# Fitting an antibody Fv to the loops of a beta/gamma crystallin

A surface rich in glycine, serine and threonine poses an awkward chemical problem. Much of what it offers is backbone and small polar groups, which water already satisfies, so a binder must replace the hydrogen bonds it displaces while covering the scattered nonpolar side chains. The site considered here, formed by loops and neighbouring strands of a beta/gamma crystallin from Pseudonocardiaceae, was of this kind.

Target sequence: MPFANTLKRASSSAITVGVLASATMLAATTPASAATGQLTVCSRGDYASYVEFPARGGMTTNIVHRGQCQKFTGFGSSTAVESINVYGIHSPSTFWVQSGKFRPSRGGNVITYGSSAHAWASMPQI

Starting Fv: VH: QVQLVQSGAEVKKPGASVKVSCKASGYTFADYHMHWVRQAPGQGLEWMGYIFPIIDKTKYNEKFRGKATMTSDTSASTAYMELSSLRSDDTAVYYCAREGNTDGVLGYWGQGTTVTVSS VL: DIVMTQSPSTLSASVGDRVTITCKASQDIDTALAWYQQKPGKAPKLLISDASTLESGVPSRFSGSGSGTEFTLTISSLQPDDFATYFCQQARFYPLTFGQGTKLEIK

Predicted structure:
């Protein structure tokens, strides 16, 4: 495995705008501070994304469009780590981006990068 | 302003089918799960499932698998639920509902569609 | 499936009273609990998410608490508009499940 070489390409810093409501052009482009029971999802690749929670019966977040960040809440305060799956969207199909771990008590961010052909994500700290 | 407007009341005979619609406005329809919840007369609420329109994916409560079929038309911002092989115990109010920012929590509700099944 | 059990099933109270409705989950749902208000002939209205987070536009006399398996909804000073049926709902696992409801009636 080439070590860090290609992973430094995670610098696809697609910058867009911050968000007001569903009508805003000013999408939030920066991750929120980690907070209990919260997961902020940012789509910085050239694709929209969502996160699935297999341990919650397969619940998913709503769609986070390219260049936006959205904060999702209500994940609780458990110190147990759970798996999460990150997907990108080529409507009507999805593609897997990356799997990772999430600790509800800590919260955190998922940030997607790259293109649909070469997608990856940073995961919340546990 | 999020609004969910459902089709009008239906009276059906046993064995028939009914298709309830839920027209959404005030948000990007495809981006959010659309849930269906039923309430039989004088009874509590039962979650039936959802559709995720952007990927045309459904999740059903097993209790309603085979009874309910959830579809959507993204170009019309409309979700549909069809009930097949109706029986008298399918008499209920059927609601569509959209999530807010908390997964599995239903922040916006249609006005309900009463389906009455009688011989 | 997670069974949600509310108590009491019916509660009679007067304007100005403090009322408490409880909801028990058959297994640990952390704080993934919502409360809804429903008036006759109307759709449910979301009051509280995440056990204690008040939804926008909901009067501050409503509050929620609890975690794990036991939760409460409290109305600190009952108003005429508050006579309705209240449902709890767990959002931890699919299938989503609701309590059987608590009807709050005028005494």
């Amino acid at each position: 495995m080439p070590f860090a070489n290609t992973l430094k390409r995670a610098s696809s810093s697609a910058i867009t705008v911050g968000v007001l409501a569903s009508a805003t052009m000013l999408a939030a482009t920066t991750p929120a501070s980690a907070a209990t029971g919260q997961l902020t999802v940012c789509s910085r690749g050239d694709y929209a994304s969502y996160v699935e929670f297999p341990a919650r019966g397969g619940m998913t977040t709503n769609i986070v469009h390219r260049g936006q960040c959205q904060k999702f809440t209500g994940f609780g305060s458990s110190t147990a780590v759970e798996s999460i799956n990150v997907y990108g969207i080529h409507s009507p199909s999805t593609f897997w981006v990356q799997s990772g771990k999430f600790r509800p008590s800590r919260g955190g961010n998922v940030i997607t990068y790259g293109s649909s052909a070469h997608a990856w994500a940073s995961m919340p700290q546990i | 302003q999020v609004q969910l407007v459902q089709s009008g009341a239906e009276v059906k005979k046993p064995g028939a089918s009914v298709k309830v619609s839920c027209k959404a406005s005030g948000y990007t329809f495809a981006d959010y799960h659309m849930h269906w919840v039923r309430q039989a007369p004088g009874q509590g609420l039962e979650w039936m499932g959802y559709i995720f329109p952007i990927i045309d994916k459904t999740k059903y409560n097993e209790k309603f698998r085979g009874k309910a079929t959830m579809t959507s038309d993204t170009s019309a911002s409309t979700a549909y639920m069809e009930l097949s092989s109706l029986r008298s115990d399918d008499t209920a109010v059927y609601y569509c509902a959209r999530e807010g920012n908390t997964d599995g929590v239903l922040g916006y509700w249609g006005q309900g569609t009463t389906v009455t099944v009688s011989s | 499936d997670i069974v949600m059990t509310q108590s009491p099933s019916t509660l009679s109270a007067s304007v100005g009273d403090r009322v408490t409705i409880t909801c028990k989950a058959s297994q640990d749902i952390d704080t993934a609990l919502a409360w809804y208000q429903q008036k006759p002939g109307k759709a449910p209205k979301l009051l509280i998410s995440d056990a204690s987070t008040l939804e926008s536009g909901v009067p501050s006399r409503f509050s929620g608490s609890g975690s794990g398996t036991e939760f409460t909804l409290t109305i600190s000073s009952l108003q005429p508009d508050d006579f309705a049926t209240y449902f709890c709902q767990q959002a931890r696992f699919y299938p989503l499940t609701f309590g059987q409801g608590t009807k709050l009636e005028i005494k």

Computation alone supplied the structures and the verdict on whether each mutation helped, harmed or left binding unchanged; nothing was measured. Each trial was built on, and compared with, the best design so far, called the template. Binder residues are labelled VH or VL and numbered sequentially along each chain.

## 1. VL Thr31Ile

VL Thr31, in CDR-L1, only grazed target Gly76 before it was replaced by isoleucine. Predicted binding was much weaker, and the mutation was discarded. Isoleucine rested more fully on Gly76, but VH Ile55 lost contact with target Pro92, and VL Asp50 with target Gly74. The bulkier side chain may have disturbed how the Fv sat against this loop.

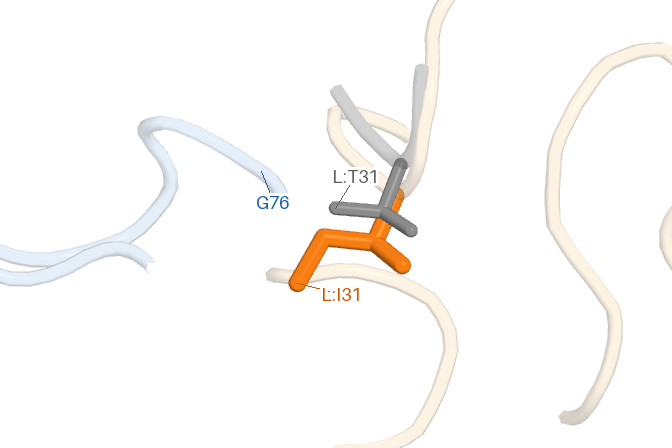
VL Thr31Ile beside target Gly76, with the old side chain in gray, the new one in orange and the target in blue. These views use one predicted model apiece and draw its polar contacts as dashes; the discussion ignores those that don't recur across predictions.

## 2. VL Asp30Ser

Serine replaced the neighbouring VL Asp30, which lay against target Gly76 and hydrogen-bonded to the side chain of Ser77 and the backbone of Ser77 and Ser78. The variant ranked far worse and was set aside. Serine bonded to the Gly76 backbone instead, the pose shifted, and the losses elsewhere included the backbone pairing of VH Asp31 with target Ile63. The cost may have come from this repositioning as much as from the local bonds.

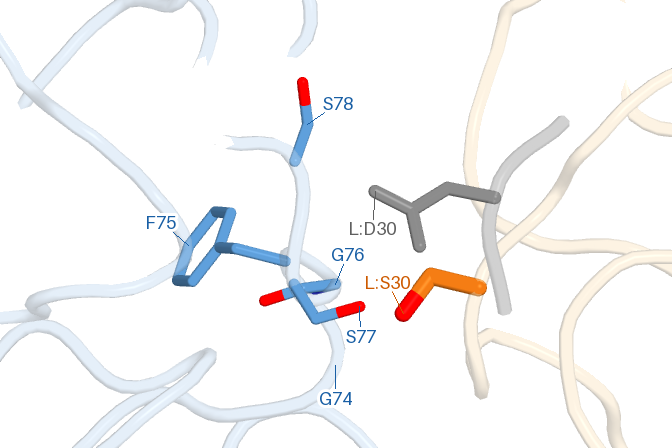
VL Asp30Ser with the target loop from Gly74 to Ser78.

## 3. VL Arg92Glu

In CDR-L3, VL Arg92 leaned on target Arg56 despite their shared positive charge. Reversing its charge with glutamate gave a much poorer predicted binder, so the template stood. The complex could not be modelled reliably, which left no contacts to explain why an apparently complementary charge fared so badly.

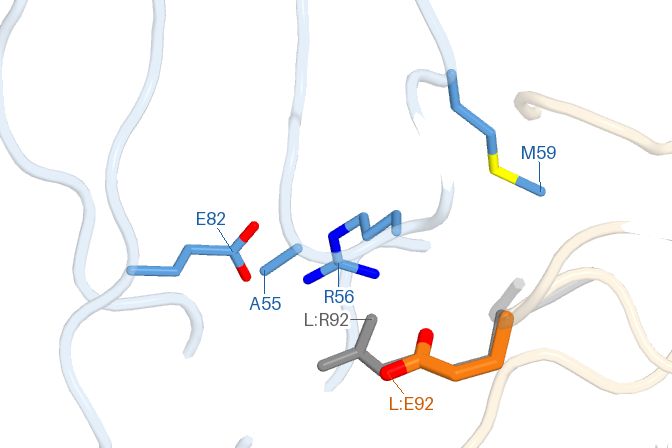
VL Arg92Glu laid onto the earlier design's pose, with target Ala55, Arg56, Met59 and Glu82.

## 4. VL Arg92Phe

The same arginine beside target Arg56 was next changed to phenylalanine. Predicted affinity hardly moved, and arginine was retained. The ring kept the Arg56 contact, while contact with target Gly57 passed from VL Tyr94 to VL Phe93. Covering Arg56, which either a guanidinium group or a flat ring can do, seemed to matter more than relieving the repulsion.

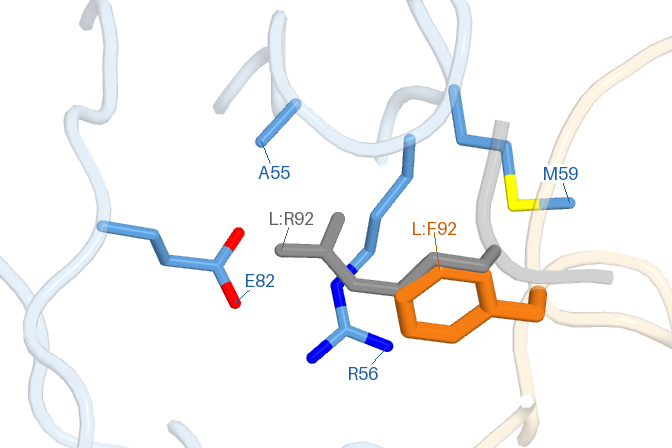
VL Arg92Phe near target Ala55, Arg56, Met59 and Glu82.

## 5. VL Asp50Thr

VL Asp50 of CDR-L2, which sat against target Gly74, became threonine. Predicted affinity decreased, and the mutation was not kept. Threonine made only marginal contact with Gly74, suggesting that a side chain branched so near its backbone reached this loop less well.

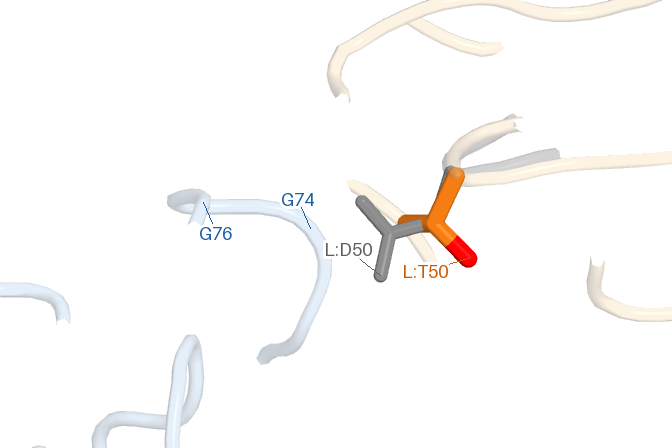
VL Asp50Thr opposite target Gly74 and Gly76.

## 6. VH Phe52Asn

Asparagine was substituted for VH Phe52, a CDR-H2 residue touching target Tyr50, Asn62 and Ile63. The mutation was predicted to destabilize the complex and was dropped. Asparagine merely brushed Ile63, and the packing of VH Asp31 against target Ile63 and of VH Ile55 against target Pro92 also disappeared. A small polar amide was probably a poor partner for the hydrocarbon side chain of Ile63.

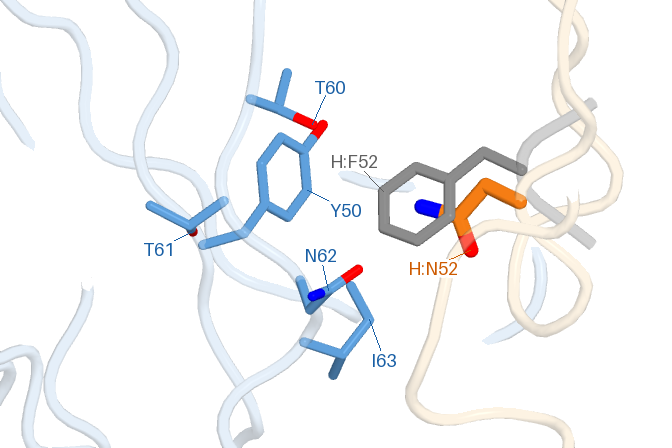
VH Phe52Asn with target Tyr50 and Thr60 to Ile63.

## 7. VL Phe93Ile

VL Phe93, in CDR-L3, covered target Ala55 and Arg56 and was exchanged for isoleucine. Predicted binding was stronger, and this variant became the template. Isoleucine kept only the Arg56 contact, so the contacts alone did not explain the gain. A smaller side chain may have fitted more comfortably beside the loop.

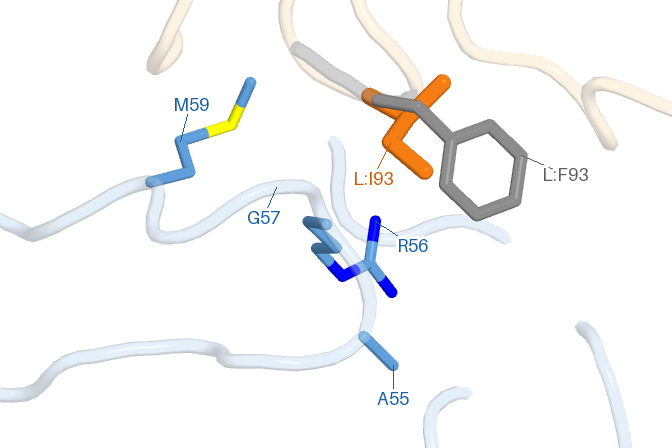
VL Phe93Ile beside target Ala55, Arg56, Gly57 and Met59.

## 8. VH Ile55Phe, VL Asp30Gly and VL Ile93Val

Three mutations were made together. Beforehand, VH Ile55 of CDR-H2 touched target Tyr50, Ile89 and Thr94, VL Asp30 engaged target Gly76 to Ser78, and VL Ile93 met target Arg56. The combination ranked far worse, and none of it was carried forward.

Phenylalanine additionally reached target Leu7 and Ile63, and valine stayed on Arg56, but glycine made no lasting contact. The pose moved, breaking the backbone bonds from VH Ile54 to target Ser91 and from VL Tyr94 to target Arg56. Either the ring's bulk or glycine's flexibility could have contributed, but no single mutation could be blamed.

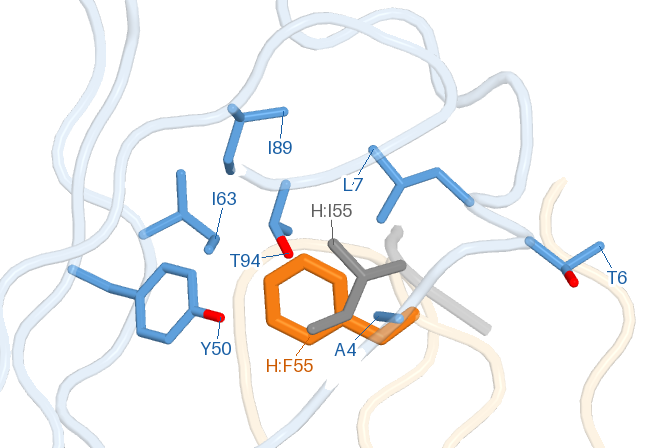
VH Ile55Phe among target residues including Leu7, Tyr50, Ile63, Ile89 and Thr94.

## 9. VH Phe52Leu

VH Phe52, which in this template contacted only target Ile63, was changed to leucine. The result was a better predicted binder and was adopted as the template. Leucine preserved the Ile63 contact, while VH His33 of CDR-H1 gained packing and hydrogen bonds with target Asn62. Taken with the asparagine result, this suggested that the position needed nonpolar character, and that less bulk let its neighbour approach the target.

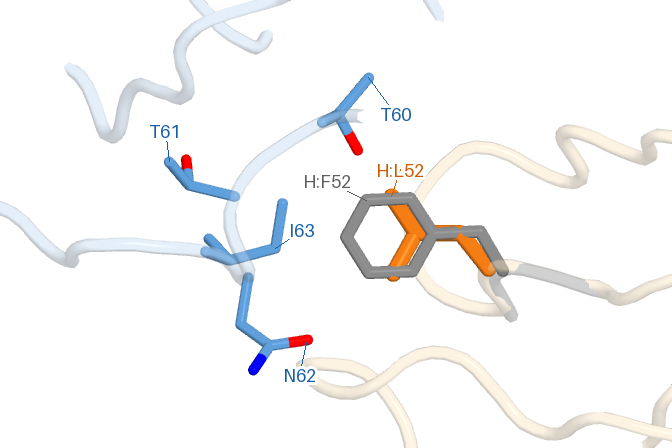
VH Phe52Leu against target Thr60 to Ile63.

## 10. VL Leu96Phe

Phenylalanine replaced VL Leu96, a CDR-L3 residue just within reach of target Met59. The variant ranked about level with the template, which was kept. The ring settled against Met59, and VH Asp103 gained contact with target Phe72 and a backbone bond to target Thr73. These additions did not translate into stronger predicted binding.

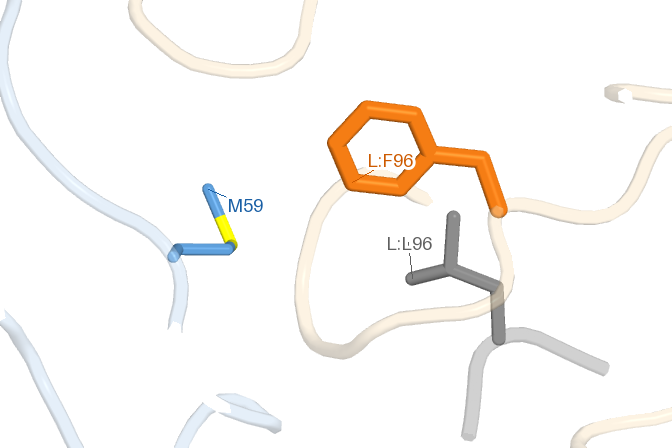
VL Leu96Phe next to target Met59.

## 11. VL Ile93Leu

VL Ile93, resting on target Arg56, was swapped for its isomer leucine. Predicted binding was essentially unchanged, and isoleucine stayed. Leucine also touched Arg56. VL Tyr94 lost its backbone bond to that residue and its contact with target Gly57, whereas VH Gly100 bonded to target Asn62 and VH Asp103 met target Phe75. The gains and losses may have cancelled.

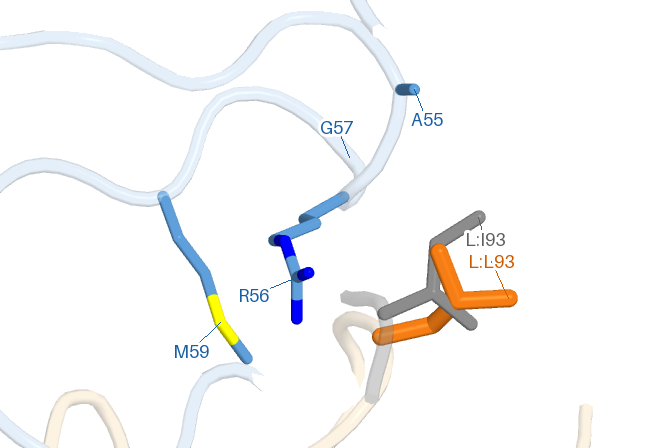
VL Ile93Leu with target Ala55, Arg56, Gly57 and Met59.

## 12. VH Asp103Phe, VH Gly107Asp and VL Ile93Thr

Two CDR-H3 mutations accompanied one in CDR-L3. VH Asp103 had only skimmed target Phe53, Met59, Thr60, Thr61, Phe72, Thr73 and Phe75. VH Gly107 had no persistent partner on the target, and VL Ile93 lay on target Arg56. Predicted affinity increased, and all three mutations entered the template.

VH Phe103 nestled among target Phe53, Arg56, Met59, Thr60, Thr61 and Phe75 and paired its backbone with that of Thr73. VL Thr93 bonded to the backbone of target Gly57, while VH Asp107 remained unengaged. Elsewhere, CDR-H3 gained hydrogen bonds to target Asn62 and Gln70, although those from VH Lys59 to target Gly57 and from VL Tyr94 to target Arg56 were lost. Filling a partly hydrophobic hollow with a ring in place of a carboxylate was a plausible source of the gain, but no variant isolated it.

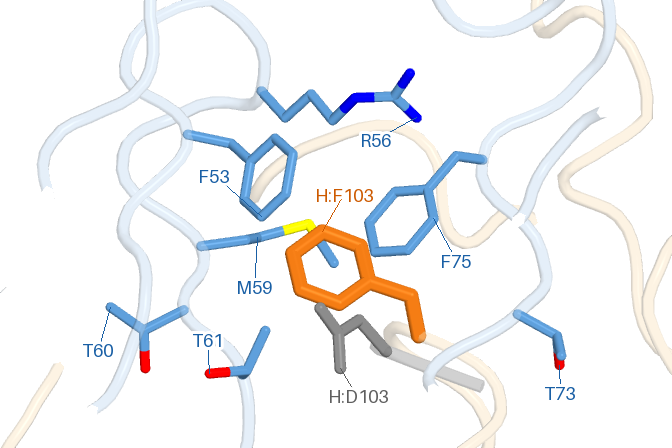
VH Asp103Phe among target Phe53, Arg56, Met59, Thr60, Thr61, Thr73 and Phe75.

## 13. VL Asp30His

Histidine replaced VL Asp30, which still touched target Gly76 and bonded to Ser77 and Ser78. The variant was a comparable predicted binder, and the template was retained. Histidine made only glancing contact with Ser78, and VL Arg92 lost a bond to the backbone of target Ala55. The aspartate's hydrogen bonds thus appeared dispensable here. The contrast with serine could have reflected either the substitute itself or a template now better anchored elsewhere.

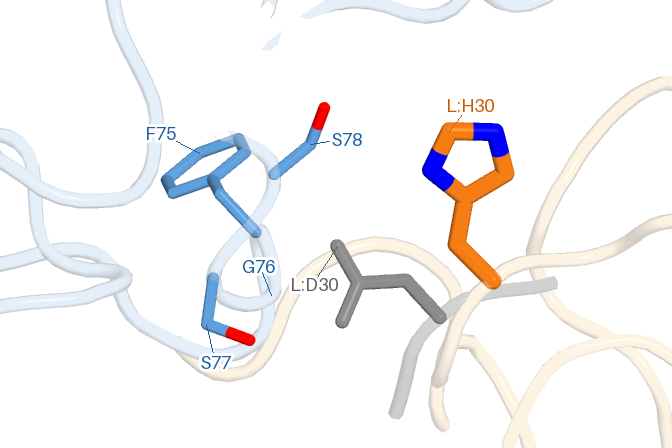
VL Asp30His beside target Phe75 to Ser78.

## 14. VL Asp50Gln

VL Asp50, still against target Gly74, was lengthened to glutamine. Predicted affinity stayed about the same, so aspartate remained. Glutamine kept that contact and added hydrogen bonds to target Thr73 and the Gly74 backbone. Together with the threonine result, this implied that reaching Gly74 mattered more than charge. The new bonds perhaps only repaid the cost of displacing water.

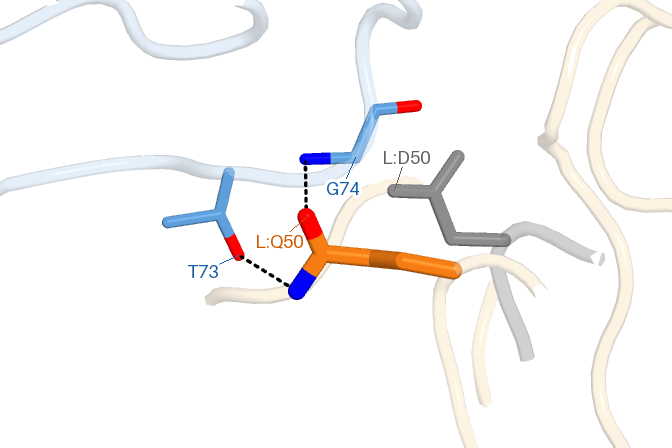
VL Asp50Gln facing target Thr73 and Gly74.

## 15. VH Thr102Leu

VH Thr102 of CDR-H3, hydrogen-bonded to target Thr73, became leucine. The mutation was predicted neither to stabilize nor to destabilize the complex appreciably, and it was not adopted. Leucine scarcely reached Thr73, and VH Phe103 lost contact with target Arg56. The threonine's hydrogen bond apparently contributed little on balance.

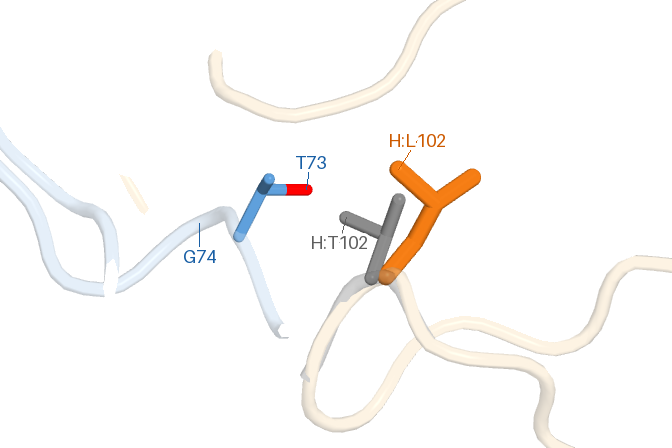
VH Thr102Leu near target Thr73 and Gly74.

## The resulting design and the site's preferences

The best design overall came from trial 12. It differed from the start by VH Phe52Leu, VH Asp103Phe, VH Gly107Asp and VL Phe93Thr. It ranked far better than the starting Fv, and its interface was predicted with confidence.

Final Fv: VH: QVQLVQSGAEVKKPGASVKVSCKASGYTFADYHMHWVRQAPGQGLEWMGYILPIIDKTKYNEKFRGKATMTSDTSASTAYMELSSLRSDDTAVYYCAREGNTFGVLDYWGQGTTVTVSS VL: DIVMTQSPSTLSASVGDRVTITCKASQDIDTALAWYQQKPGKAPKLLISDASTLESGVPSRFSGSGSGTEFTLTISSLQPDDFATYFCQQARTYPLTFGQGTKLEIK

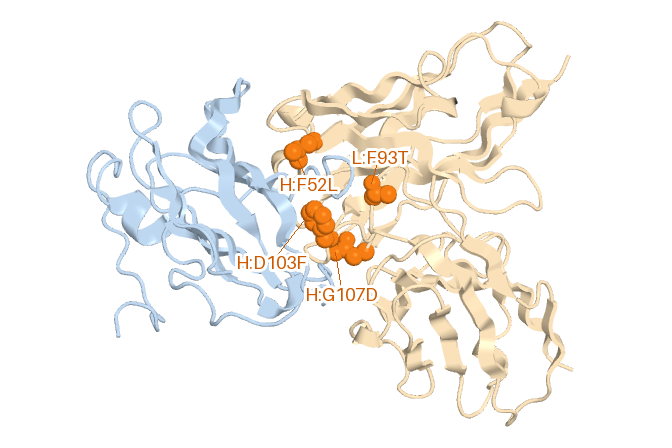
The whole final complex, with the target in pale blue, the binder in pale orange and side chains that differ from the start as orange spheres.

The predictions favored nonpolar VH side chains set within a network of hydrogen bonds. Leucine at VH 52 and isoleucine at VH 54 covered target Ile63, and VH Ile55 met target Tyr50, Ile89 and Thr94. Around them, VH Asp31, His33 and Glu99 to Asn101 supplied hydrogen bonds, many through the backbone, to target residues including Asn62, Ile63 and Thr73. An aromatic ring at VH 103, amid target Phe53, Met59 and Phe75, was favored as part of a set with VH Asp107 and VL Thr93.

In VL, the predictions favored a residue at 50 able to reach target Gly74, such as aspartate or glutamine, arginine or phenylalanine at 92 to cover target Arg56, and something smaller than phenylalanine at 93. Aspartate suited VL 30, with histidine tolerated in the final template. The choices to avoid, on predicted binding, were a small polar amide at VH 52, serine at VL 30, isoleucine at VL 31, threonine at VL 50 and glutamate at VL 92.